The surface covered by this binder is a long, mostly helical face of a DUF1825 domain-containing protein, rich in methionine and other hydrophobic side chains, with polar ones scattered among them. The starting design, a 72-residue minibinder, laid its first helix along that face, while its second and third helices covered an adjoining patch. All the structures and binding effects described here were computed, and none was measured.

Target sequence: MSFFNSEVVRAEMTEIQELQEEVYGNVFKFPSMDKEEKKFHVSLLEKLIDKQRILYTRLSLSDDPEAKQMKDNIYESAKMMGLPDGTDMNVVFNNMSKMLDVMKDQIDKTGSDL

Starting binder: SKKFLKFFLGLFETYYVLKFIFIAINKDIDTAISIADAAESAADSFADEGDDEKFKKISKELIKAIKELEKQ

Here is the predicted structure of the unmutated complex.
């Protein structure tokens, strides 16, 4: 019954960690990237967000006390990000998806000298 | 535990990475490059400390860069 010792969860956490390292390693280089580099970087960030959303869903459905404690910690932290009372992480993930869509449009419209 | 820390902190870090990129792409490109270069230089001042300390420093400089971009 240990959520974090599940083979699926551990594999998902490893994939997330690898994506985080790549995304973080290039984050400050983003403004100077050309158009194709920006598209690739945003695609990695999108993949990272998607995997985090899937793992959060698994966590939110778990009966493991460790997962329940983590869910409570995440809920309190969402309030620190300025979300309204009663907001859940699905609202956070939906907002991130909207931001991704806007960014993709902006990158496509930037012209030839990205 | 380490498992909690990795996943819990990762959600915040991903949000701030997204926020930085979103704001930066909507700002003057020379301004965004200047702010990002300053943030990278500050984060790199601890490069000799190891990868964990580098990630912590990147997180601090990311939040600072977001605030600076928001002033622009």
């Amino acid at each position: 019954m240990s959520f974090f010792n599940s083979e699926v969860v551990r594999a998902e956490m490893t994939e997330i960690q690898e994506l985080q390292e790549e995304v973080y390693g290039n984050v400050f280089k983003f403004p100077s990237m050309d158009k194709e580099e920006k598209k690739f970087h945003v695609s990695l960030l999108e993949k990272l967000i998607d995997k985090q959303r899937i793992l959060y869903t698994r966590l939110s459905l778990s009966d493991d006390p460790e997962a329940k404690q983590m869910k409570d910690n995440i809920y309190e932290s969402a309030k620190m990000m300025g979300l309204p009372d009663g907001t859940d992480m699905n609202v956070v993930f939906n907002n991130m998806s909207k931001m991704l869509d806007v960014m993709k449009d902006q990158i496509d419209k930037t012209g030839s000298d990205l | 535990s380490k498992k909690f820390l990795k996943f819990f902190l990762g959600l915040f870090e991903t949000y701030y990475v997204l926020k930085f990129i979103f704001i930066a792409i909507n700002k003057d490109i020379d301004t965004a490059i200047s702010i990002a270069d300053a943030a990278e230089s500050a984060a790199d001042s601890f490069a000799d400390e190891g990868d964990d300390e580098k990630f912590k420093k990147i997180s601090k400089e990311l939040i600072k860069a977001i605030k600076e971009l928001e002033k622009q």

Each candidate was built on the working design, meaning the best one so far, and compared with it. Mutations always refer to the binder.

The first candidate examined was F12N+E13R+L18D+F20N, and predicted binding was greatly diminished. No reliable pose emerged. In helix 1, Phe12 had rested on target Ser77 and Met81, Glu13 on target Tyr24, Leu18 among the target's leucines and methionines, and Phe20 on target Val27, Phe28 and Pro31. Polar replacements probably suited these greasy sites poorly, especially aspartate, whose charge is costly to bury. The starting design stayed.

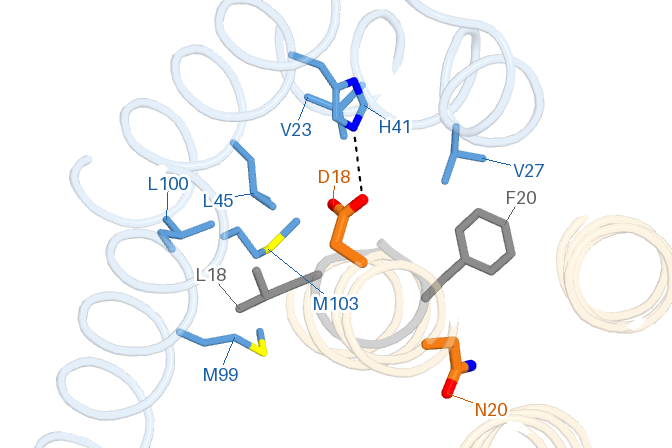
L18D and F20N, with old side chains in gray, new ones in orange and target residues, including Val27, Leu45 and Met103, in blue. Dashes in these pictures mark polar contacts in a single prediction; the text follows the consensus of the predictions, so the two can differ.

L18M+I21F+E40L was predicted to make a poorer binder and was dropped. Met18 kept most of the leucine's neighbors but lost target Leu100. The bulkier Phe21 added target Val27, His41 and Leu45 to the isoleucine's contacts, so touching more did not ensure a better result. In helix 2, Leu40 stayed on target Phe28 but gave up the salt bridge to target Lys29. No single mutation could be blamed.

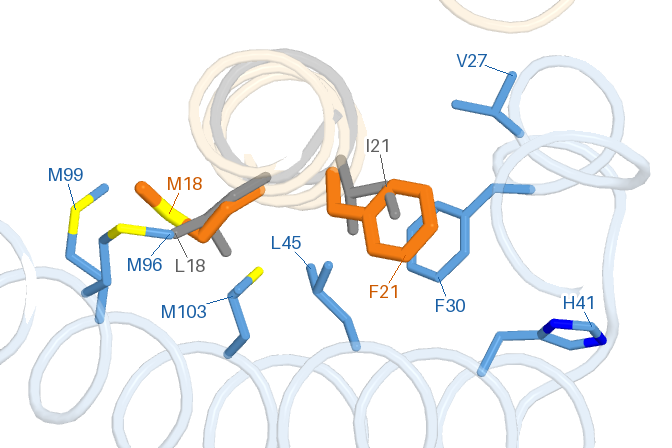
L18M and I21F beside target Phe30, His41, Leu45 and Met103.

Let's talk about F4I+A32T+I33R+I58V, which hurt predicted binding. Near the start of helix 1, Ile4 kept the target's Phe4 but lost its Glu66 and Met70. Thr32 and Arg33 in helix 2 still met target Pro31, though the contact with target Ser32 disappeared, and Val58 in helix 3 no longer reached target Tyr24. Thinner packing at both ends of the interface may explain why this candidate was passed over.

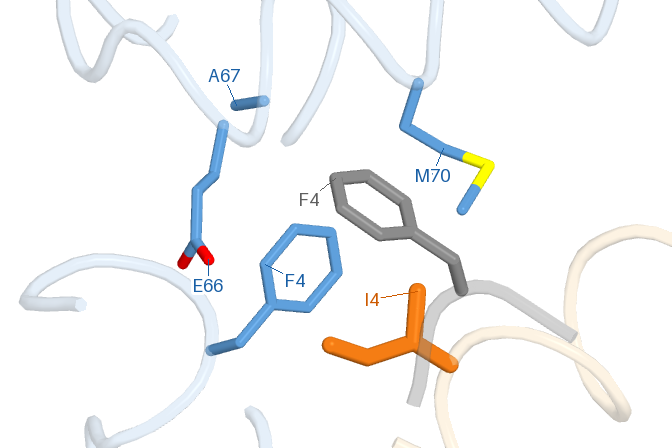
F4I near target Phe4, Glu66 and Met70.

For the F4L+F12L+F20I candidate, expected affinity fell sharply. The binder could not be placed with confidence, and the mutations were discarded. The rings had been spread along helix 1, against target Met70, Met81 and Phe28 respectively, among others. Every replacement was hydrophobic, which suggests that size or shape mattered at one or more of these sites.

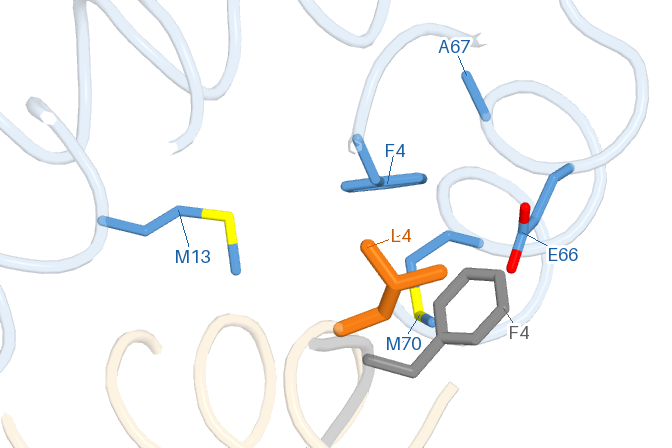
F4L with target Phe4, Met13, Glu66 and Met70.

Candidate A36Q+L62Q had much lower predicted affinity than the working design and was rejected. It gave no dependable pose. Ala36 in helix 2 had sat against target Phe28 and Pro31, and Leu62 in helix 3 against target Val27 and Phe28. Glutamine may have crowded the alanine's site while bringing unwelcome polarity to the leucine's.

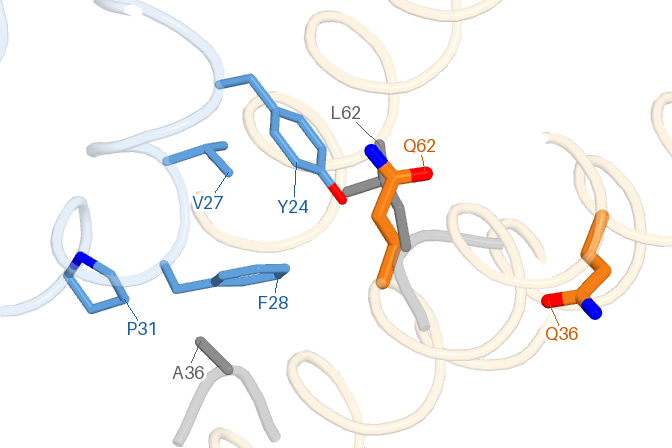
L62Q and A36Q around target Val27, Phe28 and Pro31.

Next examined was F7I+K19W+I25L, and modelled binding was severely diminished. Phe7 had lain against target Leu55, Leu59 and Met70, and Ile25 against target Phe30 and Ile107, whereas Lys19 only grazed target Met99. The mutations reshaped both ends of helix 1 and added bulk at its margin, but without a trustworthy pose the cause remained unclear. The starting design was retained.

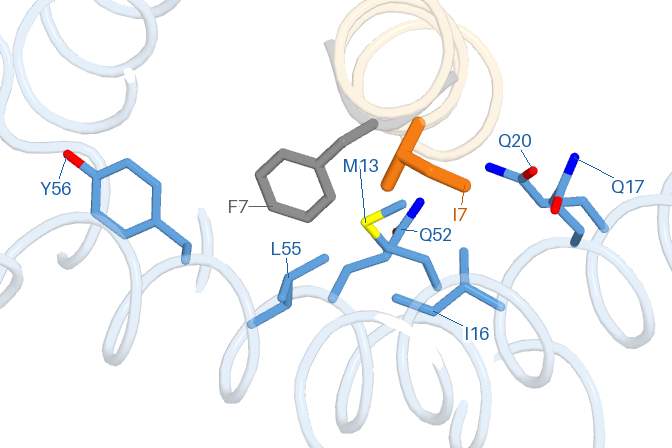
F7I among target Met13, Ile16, Leu55 and Tyr56.

I21E+E40Q was predicted to make a better binder. Glu21 kept the isoleucine's packing against target Phe30 and Met103, added target Val27, and formed a hydrogen bond to target His41. Glutamate plausibly suited this mixed site because its carbon stem can lie against nonpolar groups while its tip reaches a polar partner. Gln40 remained on target Phe28 without the salt bridge to target Lys29, so that bridge appeared dispensable. Binder Gly10 and Thr14 also gained hydrogen bonds to target Tyr24. Both mutations entered the working design.

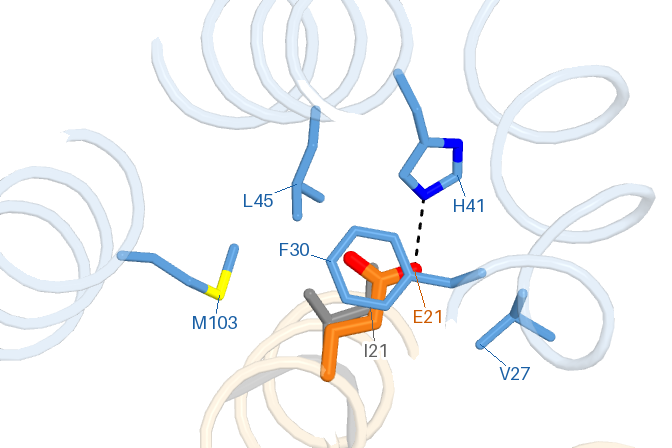
I21E beside target Val27, Phe30, His41 and Met103.

Let's turn to L11I+I29P+K54R, which left predicted binding about the same. Ile11 retained target Gln52, Met89 and Phe93 but lost target Ile74. Binder positions 29 and 54, in helices 2 and 3, hardly met the target before or after, which may be why the set was tolerated. Binder Thr14 lost its hydrogen bonding to target Tyr24 without an evident net cost. Nothing was carried forward.

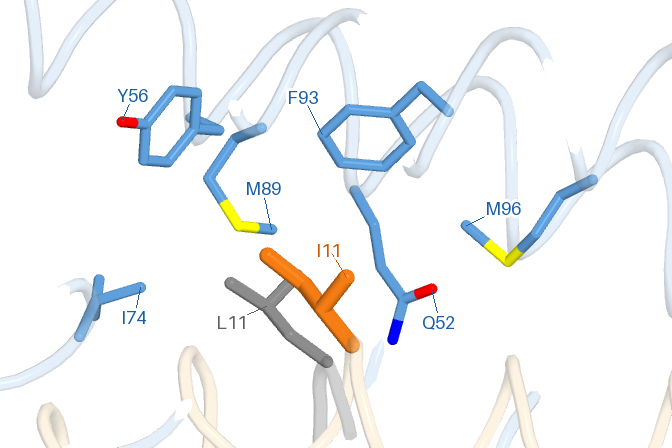
L11I among target Gln52, Ile74, Met89 and Phe93.

For F4R+L18V+F55Q, computed affinity rose. Arg4 still lay against target Phe4 and Met70, and it formed a salt bridge with target Glu66, an acid the old ring had merely touched. That charge pairing is a plausible contributor, though it was not tested alone. The smaller Val18 lost target Met103 but stayed in the same hydrophobic cluster, and Gln55 in helix 3 kept the contact with target Tyr24. All three mutations were adopted.

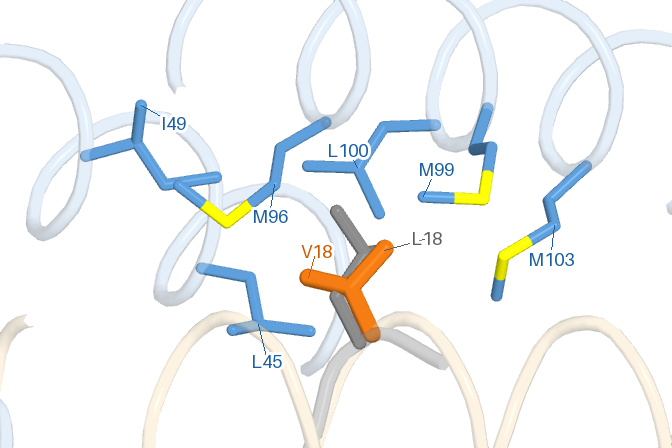
L18V among target Leu45, Met96, Met99 and Leu100.

Candidate K6L+F7V+L11I+E61L had higher predicted affinity and became the working design. Leu6 lost target Gln17 but preserved a backbone hydrogen bond to target Gln20. Val7 kept target Ile16 and traded the target's Leu55 and Tyr56 for its Met13 and Gln17, while Ile11 picked up target Tyr56 and Met89. Since L11I had also appeared in a neutral candidate, any benefit from it may have depended on the smaller neighbor one turn away. In helix 3, Leu61 offered target Phe28 a nonpolar partner in place of an acid.

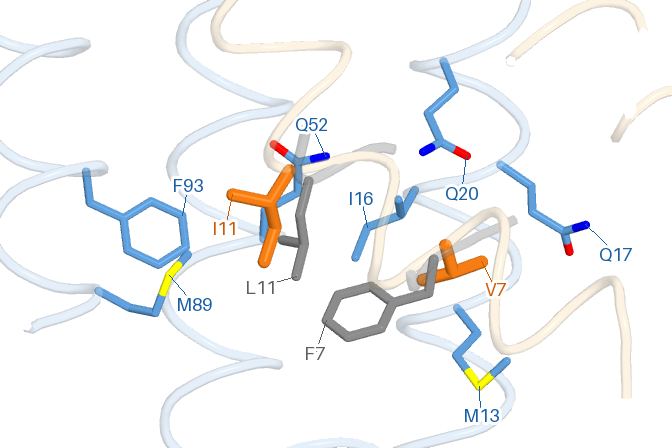
L11I and F7V with target Met13, Ile16, Gln52, Met89 and Phe93.

When L9I+Y16R+A36L was examined, predicted binding was greatly diminished. Ile9 still touched target Ile74, and Arg16 still touched target Met81, although it brought a charge to that nonpolar side chain. Leu36 kept target Phe28, but both it and binder Ile33 lost target Pro31. The larger residue may have propped helix 2 away from the surface. The candidate was set aside.

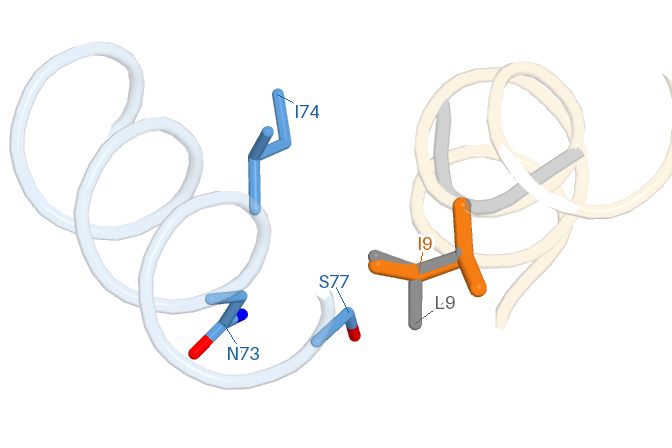
L9I near target Asn73, Ile74 and Ser77.

R4E+Y15L+A36G was predicted to make a poorer binder and was not kept. Glu4 lost the salt bridge to target Glu66, as expected of a charge reversal. Leu15 held target Met96 but not Met99, and Gly36 lost target Pro31 and only brushed target Phe28. Each mutation removed an interaction, so the cost may have been shared.

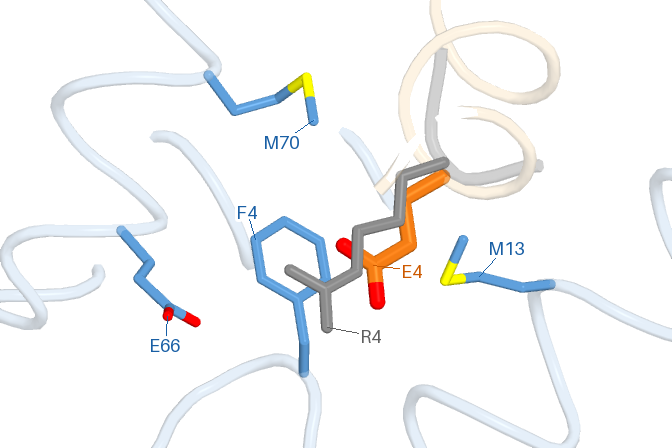
R4E beside target Phe4, Met13 and Glu66.

Let's consider L5F+L9W+G10F, which hurt modelled binding. Phe5 stayed on target Met70, but Trp9 lost target Ile74 and scarcely reached target Ser77. Phe10 leaned on target Gln20 and Tyr24, replacing the glycine's backbone hydrogen bonds to target Tyr24 and Gln52. Having no side chain there probably let helix 1 approach closely enough to make those bonds. The working design was unchanged.

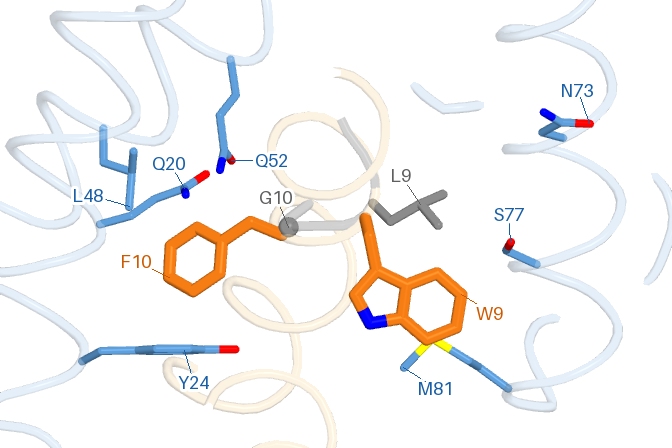
G10F and L9W with target Gln20, Tyr24, Gln52 and Ser77.

For R4K+V7K+E21I+A65R, expected affinity fell steeply, and the set was discarded. Neither Lys4 nor Lys7 held a lasting contact, so the salt bridge to target Glu66 and the packing around target Met13 were lost. A positive charge at binder position 4 was apparently not enough in this setting. Ile21 kept its nonpolar neighbors but could not hydrogen-bond to target His41, and Arg65, like the alanine before it, stayed off the interface.

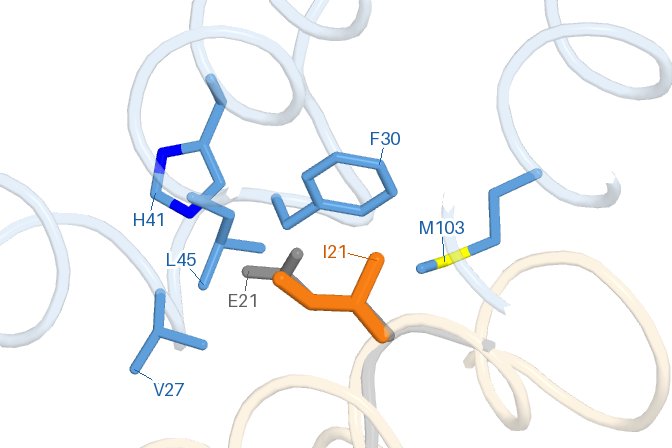
E21I beside target Val27, Phe30, His41 and Met103.

Candidate F12I+E13V+Y16L had higher computed affinity and was carried forward. Ile12 kept target Ser77, Ala78, Met81 and Met89 while losing target Ile74. Val13 remained on target Tyr24, and Leu16 only skimmed target Met81, where the tyrosine had packed. These contacts do not readily explain the gain. One possibility is that valine was easier to bury against the target's ring than a charged glutamate.

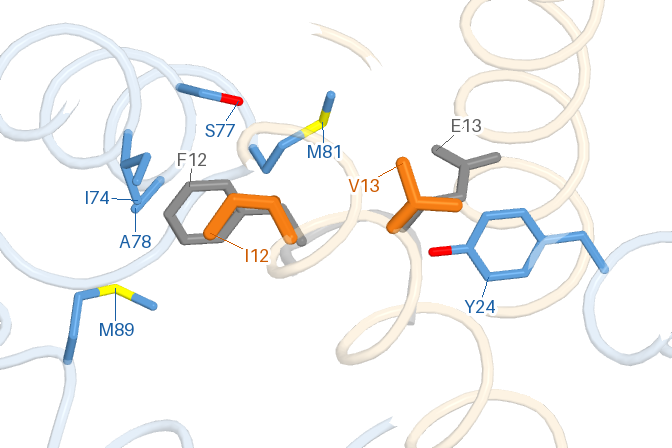
F12I and E13V with target Tyr24, Ser77, Met81 and Met89.

F20L+F22P was examined next, and predicted binding was drastically diminished. No convincing pose was found, and neither mutation was kept. Phe20 had covered target Val27, Phe28 and Pro31, while Phe22 had covered target Met99, Val102 and Met103. Beyond the loss of both rings, proline lacks the backbone hydrogen used in helical bonding and may have distorted helix 1.

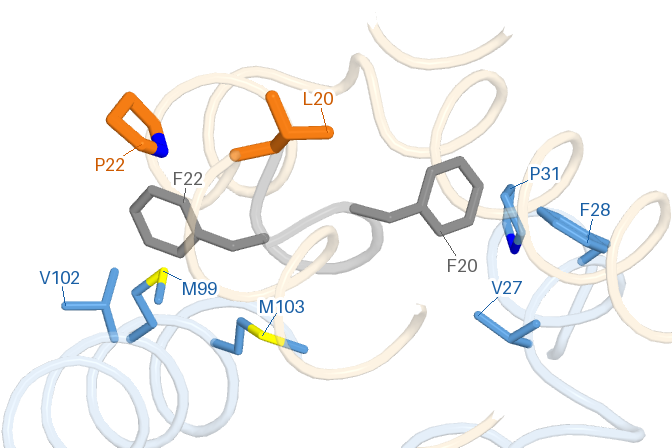
F22P and F20L, laid onto the earlier design's pose, near target Phe28, Pro31, Met99 and Met103.

L16V+I33L was predicted to make a far poorer binder and was rejected. Val16, like the leucine, made only glancing contact with target Met81. Leu33, however, lost the isoleucine's hold on target Pro31 and Ser32, and binder Ala32 also came off that proline. A shift of helix 2 could be responsible, though the contacts only partly explain so large an effect from such conservative mutations.

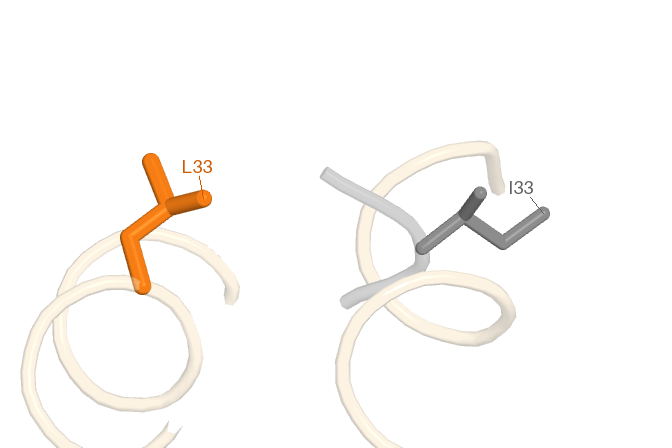
I33L, with the old binder laid onto the new pose and no target residue near enough to draw.

The best design overall was the one completed by F12I+E13V+Y16L, which also carried I21E+E40Q, F4R+L18V+F55Q and K6L+F7V+L11I+E61L. It had a confidently modelled interface and was predicted to bind far better than the starting design.

Final binder: SKKRLLVFLGIIVTYLVVKFEFIAINKDIDTAISIADAAQSAADSFADEGDDEKQKKISKLLIKAIKELEKQ

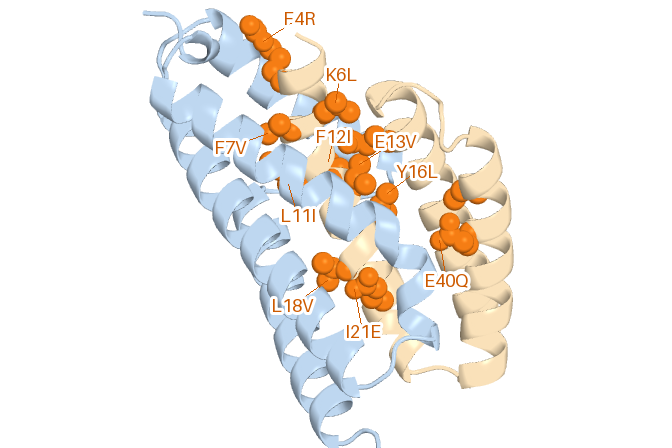
The whole final complex, with the target in pale blue, the binder in pale orange and side chains that differ from the start as orange spheres.

Because mutations always came in groups, the preferences at single positions are inferences. The predictions favored a largely hydrophobic helix 1, with compact, branched side chains at binder positions 7, 11, 12, 13 and 18 and aromatic rings retained at 8, 15, 20 and 22. They favored polar groups where the target offered a partner: Arg4 for target Glu66, Glu21 for target His41, and Thr14 with the Gly10 backbone for target Tyr24 and Gln52. Over the target patch from Val27 to Ser32, they favored binder Ile33, a small Ala36, and leucines at 61 and 62.

The predictions went against every candidate that replaced binder Phe20, Ile33 or Ala36, even conservatively. They also disfavored sets that put charge at binder positions 7 or 18, bulk at 10, an acid at 4 or proline within helix 1. For this target, they pointed to closely fitted nonpolar side chains along the interface, with charges placed where a partner was within reach.